# Reshaping a minibinder against a Pseudomonas DUF6911 protein

The starting design is a 71-residue minibinder that rests its strands and a connecting loop against a DUF6911 family protein from Pseudomonas. All structures and binding outcomes here come from computer models of the pair, with nothing measured.

Target sequence (possibly one domain of the protein): MIDCENDEKVVLELCALDNSMRPPAQITEAPAWERVSVALENAFKNGGFVYLRVLGKSHSFINELCMKSLPGQYRLVVLMKSLDPKTELLEWWEEGDSPFRGFVRFGDDDWDARTVCSDLAVAQATFKELFDYGDMPTGLLQMRSQWDPKP

Starting binder: RERRSATALLAKNGDGSYTYAYAQEYDDDIVPVFVYIENANGLIIDFKEYRVPASEVVFTDDSVELPAYLR

Backbone model:
């Protein structure tokens, strides 16, 4: 690992929205991990949205990671630093050759069930990777463009 | 140096949901404005953040005036 990345710290911004609260949203610059982790737990329990954004310059091509949650289930979305719309917005999919199981109503839209997760640990691990490294080398392996052929 | 915040009702939607905007002062240049949809049961089902120039946002006692492209 190249130490020159430590000369310019990655600054993160947390935007957390929790259905149990009014006003519902709060922005925290340079959050502690515990703040991010609690925001994920609350949004997962109550419904909400959590964004972790990369501010300033970094070596990664990630602008933000978002969890969009209803109580007990969520989808992950990544906004990439890309001029190509086919690679700008990525969404989380289950690993490998998971079988098609139909669609899940999520908000006003139906989504492939393989893009909806009910295991908060997956979201926690994905956000922790971005938090720790300013990048998602493992997490991106499970992200797909909506323009990719469906499995 | 107290940061002002306020909520404005933007629309009552045809399906019984409501669209609100919540604005909170953040720094000298930008006011984040969160536009969200609350369904009839009080659940926020959608949300989008806008970064609005602070010069375009006017806070009042208990509300906020926002530029037309948010309305």
């Amino acid at each position: 690992m190249i130490d020159c990345e430590n000369d310019e710290k990655v600054v993160l911004e947390l935007c957390a929205l929790d259905n149990s609260m009014r006003p519902p949203a709060q922005i925290t610059e340079a959050p502690a991990w515990e703040r991010v982790s609690v925001a994920l737990e609350n949004a997962f329990k109550n419904g909400g949205f959590v964004y972790l954004r990369v501010l300033g310059k970094s070596h990664s091509f990630i602008n933000e990671l978002c969890m969009k949650s209803l109580p007990g289930q969520y989808r992950l979305v990544v906004l990439m630093k890309s001029l190509d719309p086919k690679t700008e917005l990525l969404e989380w999919w289950e690993e490998g050759d998971s079988p098609f199981r139909g669609f899940v109503r999520f908000g006003d839209d139906d989504w492939d069930a393989r893009t909806v997760c009910s295991d908060l640990a997956v979201a926690q691990a994905t956000f922790k990777e971005l938090f720790d490294y300013g990048d998602m080398p493992t997490g991106l392996l499970q992200m797909r463009s909506q323009w990719d052929p469906k499995p | 140096r107290e940061r002002r915040s306020a909520t404005a009702l933007l629309a009552k939607n045809g399906d019984g949901s409501y669209t609100y905007a919540y604005a909170q002062e953040y720094d000298d240049d930008i006011v984040p404005v969160f536009v969200y949809i609350e369904n009839a049961n009080g659940l926020i089902i959608d949300f989008k953040e806008y970064r609005v120039p602070a010069s375009e946002v006017v806070f009042t006692d208990d509300s906020v005036e926002l530029p037309a492209y948010l309305r």

The binder's Phe34, Ile44 and Phe47 lie on a largely nonpolar target surface that includes Cys15, Leu17, Ile27, Phe49 and Tyr51. Around them, binder Glu38, Glu49 and Arg51 form salt bridges with target Arg22, Arg53 and Glu13, respectively.

Each variant is built from, and compared with, the best design so far, called the parent. Substitutions are always in the binder.

## Variant 1: positions 26 and 36

Tyr26 hydrogen-bonds to target Glu13 and touches Ile27, while Tyr36 rests on target Pro24. Is changing tyrosine 26 to isoleucine and tyrosine 36 to arginine better, worse or a tie?

Result: Worse, by prediction. The model finds no reliable binding position. Losing two aromatic rings may cost packing, though their effects cannot be separated.

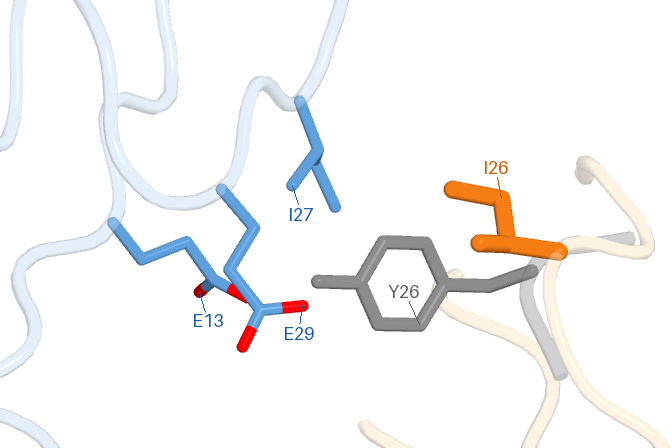
Tyrosine 26 to isoleucine, overlaid on the parent's pose near target Glu13, Ile27 and Glu29, with the old side chain gray, the new one orange and target residues blue. Dashes in these pictures mark polar contacts in a single prediction; a bond that most other predictions lack is treated as absent in the text.

## Variant 2: positions 47 and 51

Phe47 sits against target Leu17, Phe49 and Tyr51. Arg51 pairs with target Glu13, close to the like-charged Arg53. Suppose we change phenylalanine 47 to lysine and arginine 51 to alanine: what happens to binding?

Result: It is predicted to weaken, and the placement becomes uncertain. A charge on a nonpolar patch and a lost salt bridge are both plausible causes.

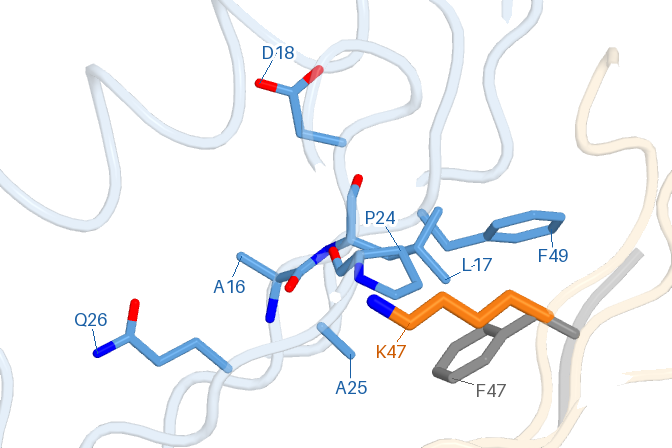
Phenylalanine 47 to lysine, overlaid on the parent's pose near target Leu17, Pro24 and Phe49.

## Variant 3: positions 38 and 49

These glutamates pair with target Arg22 and Arg53. What happens to affinity on changing glutamate 38 to leucine and glutamate 49 to lysine?

Result: Predicted affinity falls, with no convincing docking. Neither replacement can form those salt bridges, and the lysine may repel target Arg53.

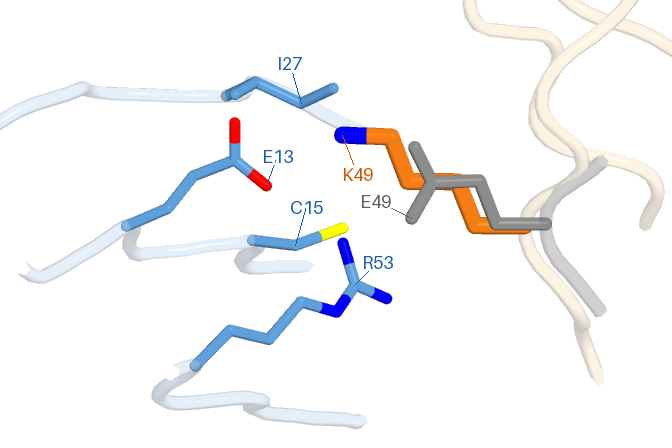
Glutamate 49 to lysine, overlaid on the parent's pose near target Glu13, Cys15, Ile27 and Arg53.

## Variant 4: positions 42 and 46

In the loop, Gly42 makes a backbone hydrogen bond to target Arg22, while Asp46 on the next strand grazes target Phe49. Does changing glycine 42 to leucine and aspartate 46 to asparagine give a stronger or weaker candidate?

Result: Weaker, the model suggests, and it cannot settle on an arrangement. The loop may need a backbone shape that glycine adopts easily, though the asparagine could also matter.

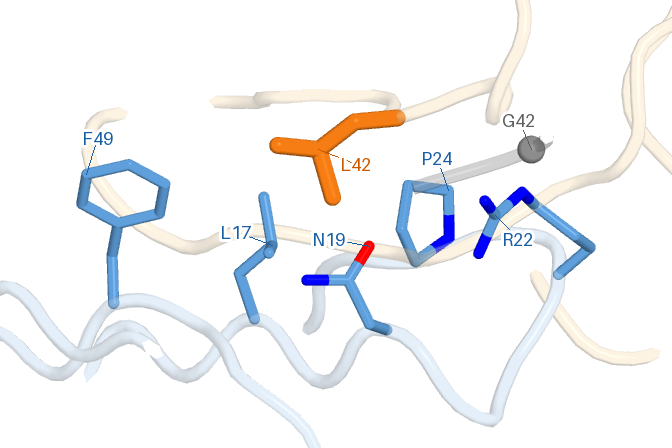
Glycine 42 to leucine, overlaid on the parent's pose near target Asn19, Arg22 and Pro24.

## Variant 5: positions 45 and 47

Ile45 only brushes target Phe49, whereas Phe47 fills the patch beside it. Does changing isoleucine 45 to lysine and phenylalanine 47 to leucine improve binding?

Result: No, predicted binding is worse and the complex is poorly defined. Leucine may cover the patch less well than a ring, or the added charge may be unwelcome.

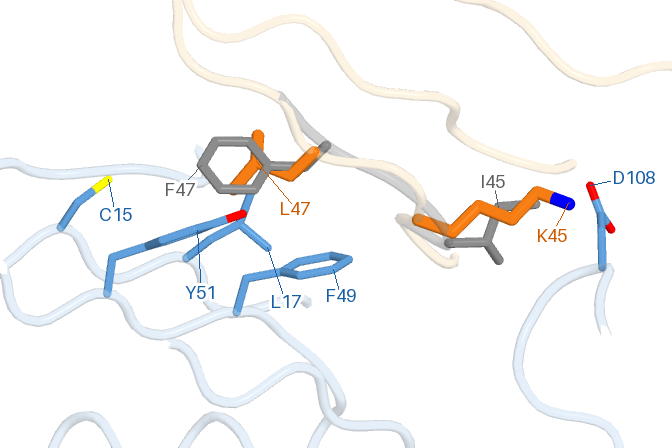
Phenylalanine 47 to leucine and isoleucine 45 to lysine, overlaid on the parent's pose near target Leu17, Phe49, Tyr51 and Asp108.

## Variant 6: positions 48 and 49

Lys48 has no lasting target contact, and Glu49 pairs with target Arg53. How would you tag lysine 48 to arginine with glutamate 49 to proline: better, worse or tie?

Result: Far better in the prediction, making this the new parent. Arg48 lies on target Tyr51 and forms a salt bridge with Glu64, despite the nearby Arg53. Pro49 nestles against target Cys15, Tyr51 and Arg53, and its backbone hydrogen-bonds to Arg53. Together these contacts seem to outweigh the old salt bridge and a lost hydrogen bond from binder Tyr26.

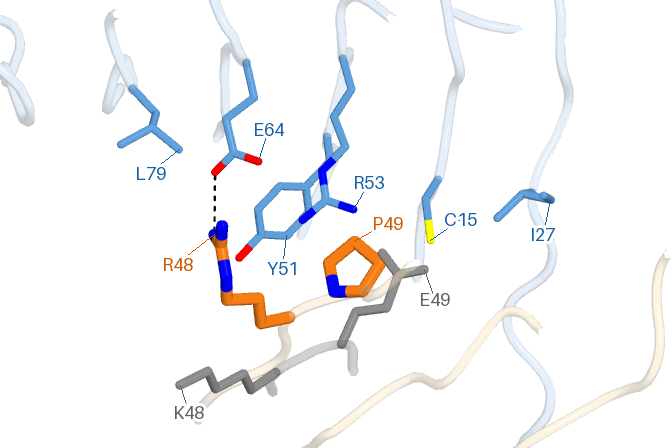
Glutamate 49 to proline and lysine 48 to arginine, with target Cys15, Tyr51, Arg53 and Glu64.

## Variant 7: position 15

The binder's loop residue Asp15 sits near another negative charge, target Asp108. What would changing aspartate 15 to asparagine do?

Result: Binding is expected to improve, and this becomes the parent. Asn15 hydrogen-bonds to target Asp108, probably turning repulsion into attraction with little change in shape.

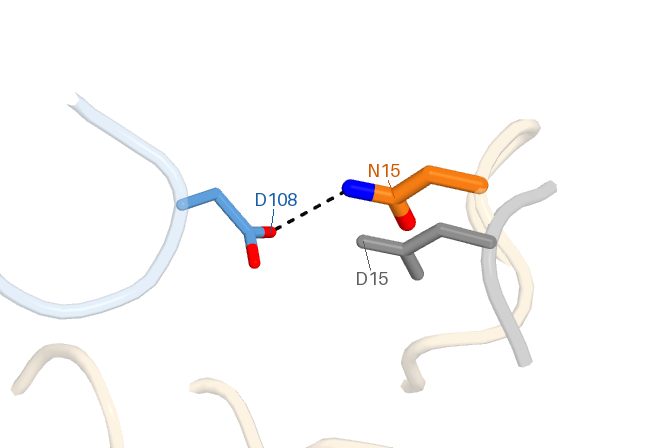
Aspartate 15 to asparagine, beside target Asp108.

## Variant 8: position 51

Arg51 now forms salt bridges with target Glu13 and Glu29 and leans on Glu13 and Leu55. How does affinity respond to changing arginine 51 to glutamine?

Result: Computed affinity falls sharply. Gln51 makes a hydrogen bond to target Glu13, but the smaller side chain apparently replaces neither the packing nor the salt bridges.

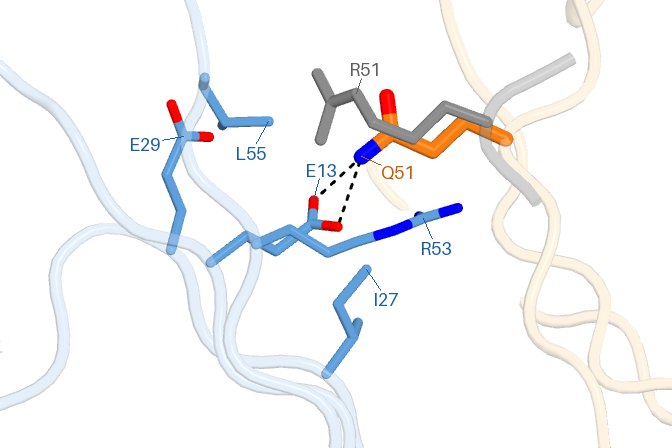
Arginine 51 to glutamine, with target Glu13, Glu29, Arg53 and Leu55.

## Variant 9: position 48

Arg48 contacts target Tyr51 and Glu64. Is the candidate stronger or weaker after changing arginine 48 to lysine?

Result: Weaker, according to the model. Lysine loses the salt bridge and scarcely reaches target Tyr51. Arginine's reach and flat end group likely matter, since the charge is unchanged. Arg48 stays.

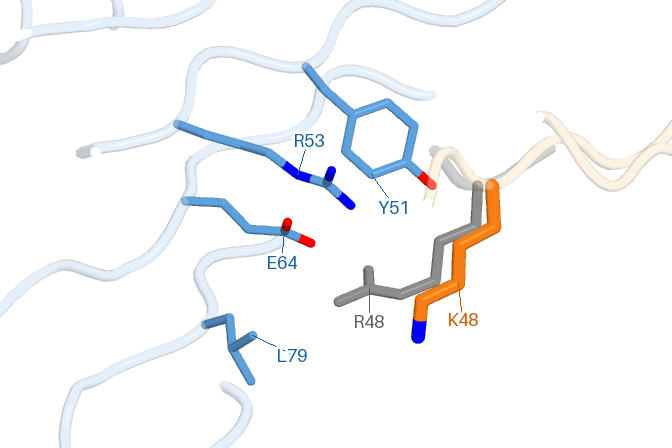
Arginine 48 to lysine, with target Tyr51, Arg53, Glu64 and Leu79.

## Variant 10: positions 32 and 51

Pro32 touches target Ile27, and Arg51 bridges target Glu13 and Glu29. Does changing proline 32 to leucine and arginine 51 to tryptophan help?

Result: Yes, predicted binding goes up, and both substitutions enter the parent. Leu32 keeps the contact with target Ile27, while Trp51 spreads across target Glu13, Ile27 and Arg53. Binder Phe34 shifts toward target Pro23 and Pro24, and binder Tyr26 leaves Ile27. Broad packing may compensate for the lost salt bridges.

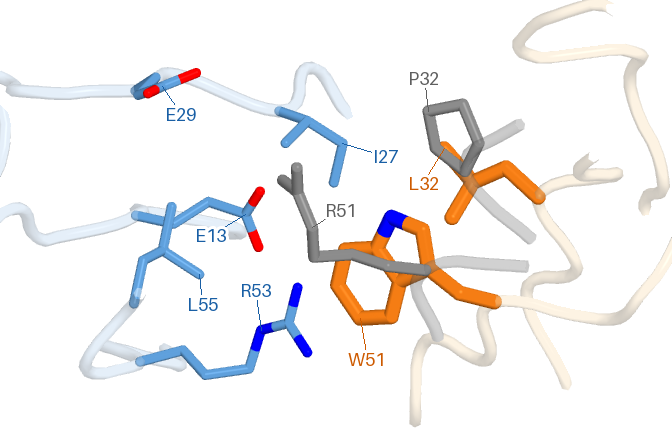
Arginine 51 to tryptophan and proline 32 to leucine, with target Glu13, Ile27, Glu29 and Arg53.

## Variant 11: positions 26 and 68

Neither Tyr26 nor the loop residue Ala68 consistently touches the target in this parent. Is tyrosine 26 to histidine with alanine 68 to glutamate better, worse or a tie?

Result: Far worse, as modeled. The replacements make no consistent contact either, so the interface offers no explanation.

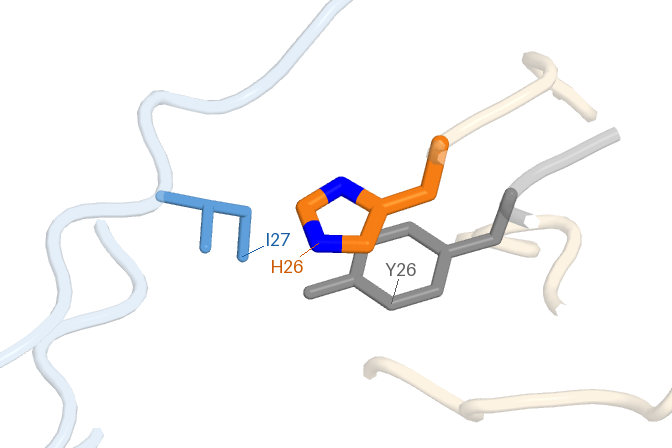
Tyrosine 26 to histidine, near target Ile27.

## Variant 12: positions 26 and 32

Tyr26 stands clear of the target, while Leu32 rests on target Ile27. Suppose we change tyrosine 26 to histidine and leucine 32 to alanine: what follows?

Result: Binding is predicted to weaken greatly. Both new residues only skim the target, and binder Phe34 and Arg48 lose packing on target Pro23 and Tyr51, respectively. With histidine also present, alanine's share is unclear.

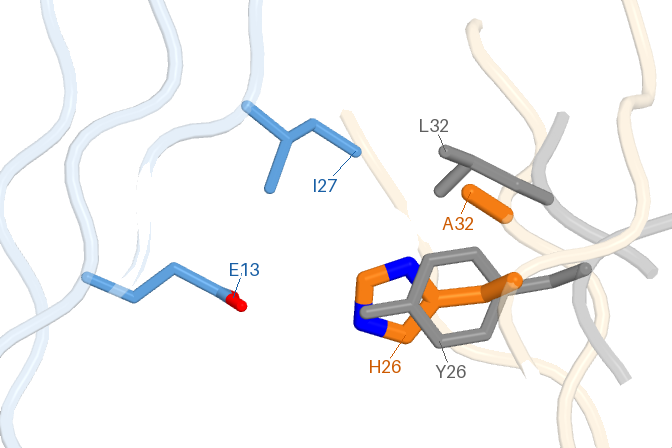
Leucine 32 to alanine and tyrosine 26 to histidine, with target Glu13 and Ile27.

## Variant 13: position 26

Tyr26, on the second strand, still has no stable target partner. What happens to affinity on changing tyrosine 26 to histidine alone?

Result: Predicted affinity drops steeply, so this substitution could account for both preceding losses. His26 grazes target Glu13, while binder Trp51 loses target Ile27 and binder Phe34 trades target Pro23 for Cys15. Tyrosine may hold its neighbors in position.

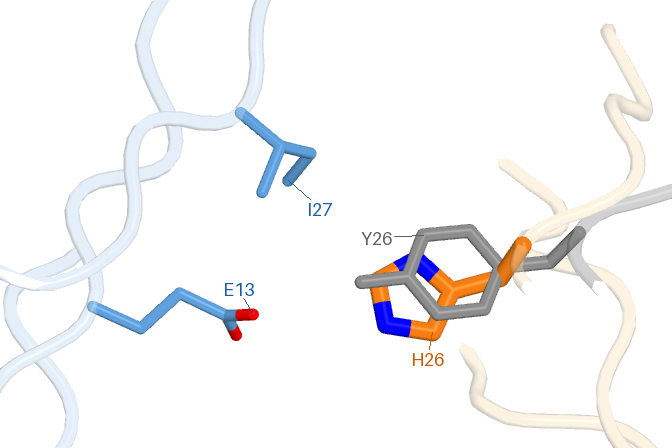
Tyrosine 26 to histidine, with target Glu13 and Ile27.

## Variant 14: positions 43 and 45

Leu43 lies against target Asn19, and Ile45 now meets target Gly107 and Asp108. Would leucine 43 to serine with isoleucine 45 to asparagine be stronger or weaker?

Result: Much weaker in the model, with no dependable placement. Smaller polar side chains probably give up packing around this loop, though either could be responsible.

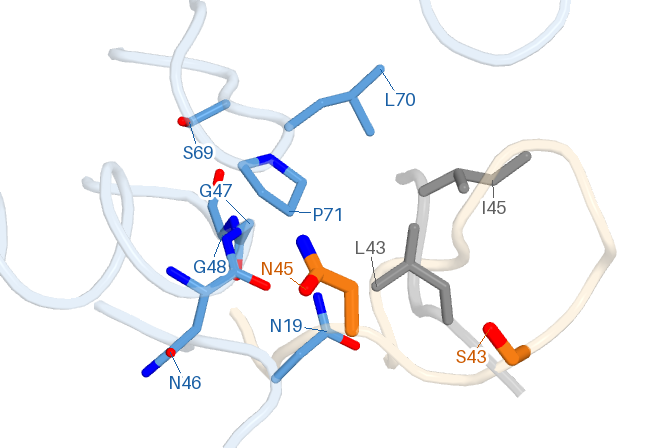
Isoleucine 45 to asparagine and leucine 43 to serine, overlaid on the parent's pose near target Asn19, Asn46 and Leu70.

## Variant 15: position 18

Tyr18, on the second strand, makes no regular contact with the target. Does changing tyrosine 18 to glutamate improve binding?

Result: No, predicted binding is far worse, and the docking is uncertain. Target contacts do not explain this; the ring may support the binder's own fold.

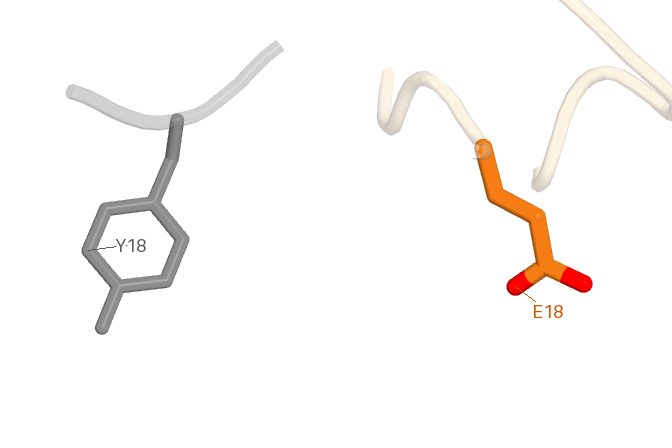
Tyrosine 18 to glutamate, overlaid on the parent's pose, with no target residue close enough to draw.

## Variant 16: position 36

Tyr36 now rests on target Pro23. Which tag fits tyrosine 36 to valine: better, worse or tie?

Result: Far worse, by prediction, with no trustworthy binding position. Aromatic rings stack well on proline, and valine is probably too short to fill that role.

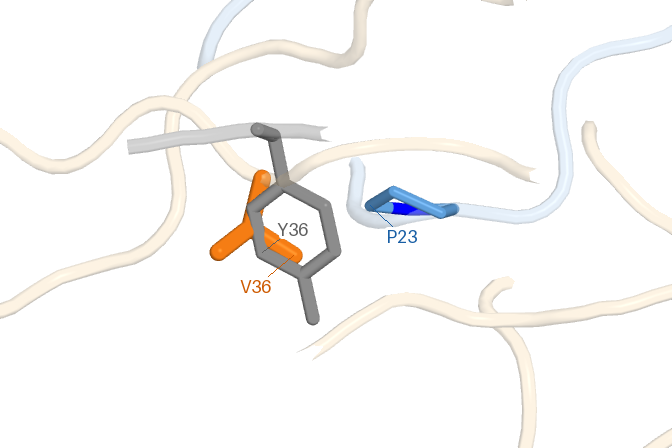
Tyrosine 36 to valine, overlaid on the parent's pose near target Pro23.

## Variant 17: position 51

Trp51 covers target Glu13, Ile27 and Arg53. What would happen on changing tryptophan 51 to arginine, with Leu32 retained?

Result: Binding is expected to weaken, even though salt bridges to target Glu13 and Glu29 return. Trp51 therefore stays. Alongside the glutamine result, this suggests that broad coverage suits the site best, with arginine's charge a partial substitute.

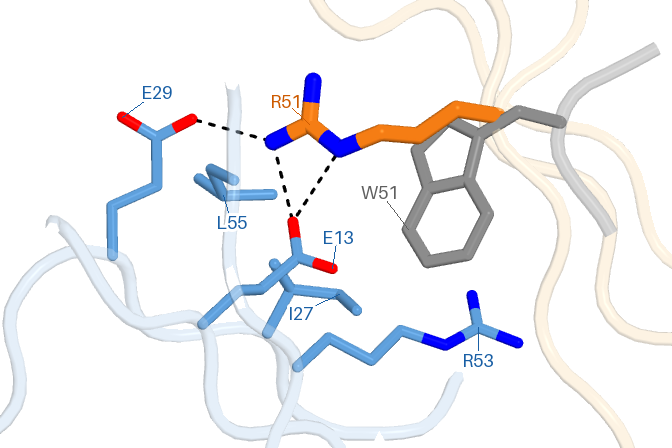
Tryptophan 51 to arginine, with target Glu13, Ile27, Glu29 and Arg53.

## The best design

Variant 10 is the overall best, with a confidently modeled interface and far better predicted binding than the start. It carries aspartate 15 to asparagine, proline 32 to leucine, lysine 48 to arginine, glutamate 49 to proline and arginine 51 to tryptophan.

Final binder: RERRSATALLAKNGNGSYTYAYAQEYDDDIVLVFVYIENANGLIIDFRPYWVPASEVVFTDDSVELPAYLR

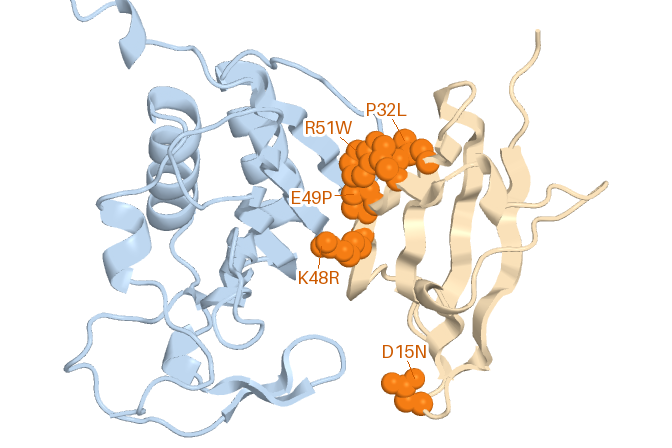
The whole final complex, with the target pale blue, the binder pale orange and side chains that differ from the start as orange spheres.

## What this target wants

The predictions favor broad packing along the binder's fourth strand: Phe47 over the target's Leu17, Phe49 and Tyr51 patch, Arg48 and Pro49 against target Tyr51, and Trp51 across target Glu13, Ile27 and Arg53. They also favor aromatic Tyr36 on target Pro23 and a neutral hydrogen-bonding Asn15 facing target Asp108.

The best model retains binder Tyr22 and Phe34 on the target's proline-containing loop, Leu32 on target Ile27, and Glu38 paired with target Arg22. Binder Gly42 and the nonpolar residues 43 to 45 complete the interface. None of these, nor Phe47 or Pro49, was tested alone, so their individual importance is less certain.

The predictions argue against an acid at binder position 15, lysine at 48, glutamine at 51 and valine at 36. They also favor keeping binder Tyr18 and Tyr26, which seem to matter even without steady target contact.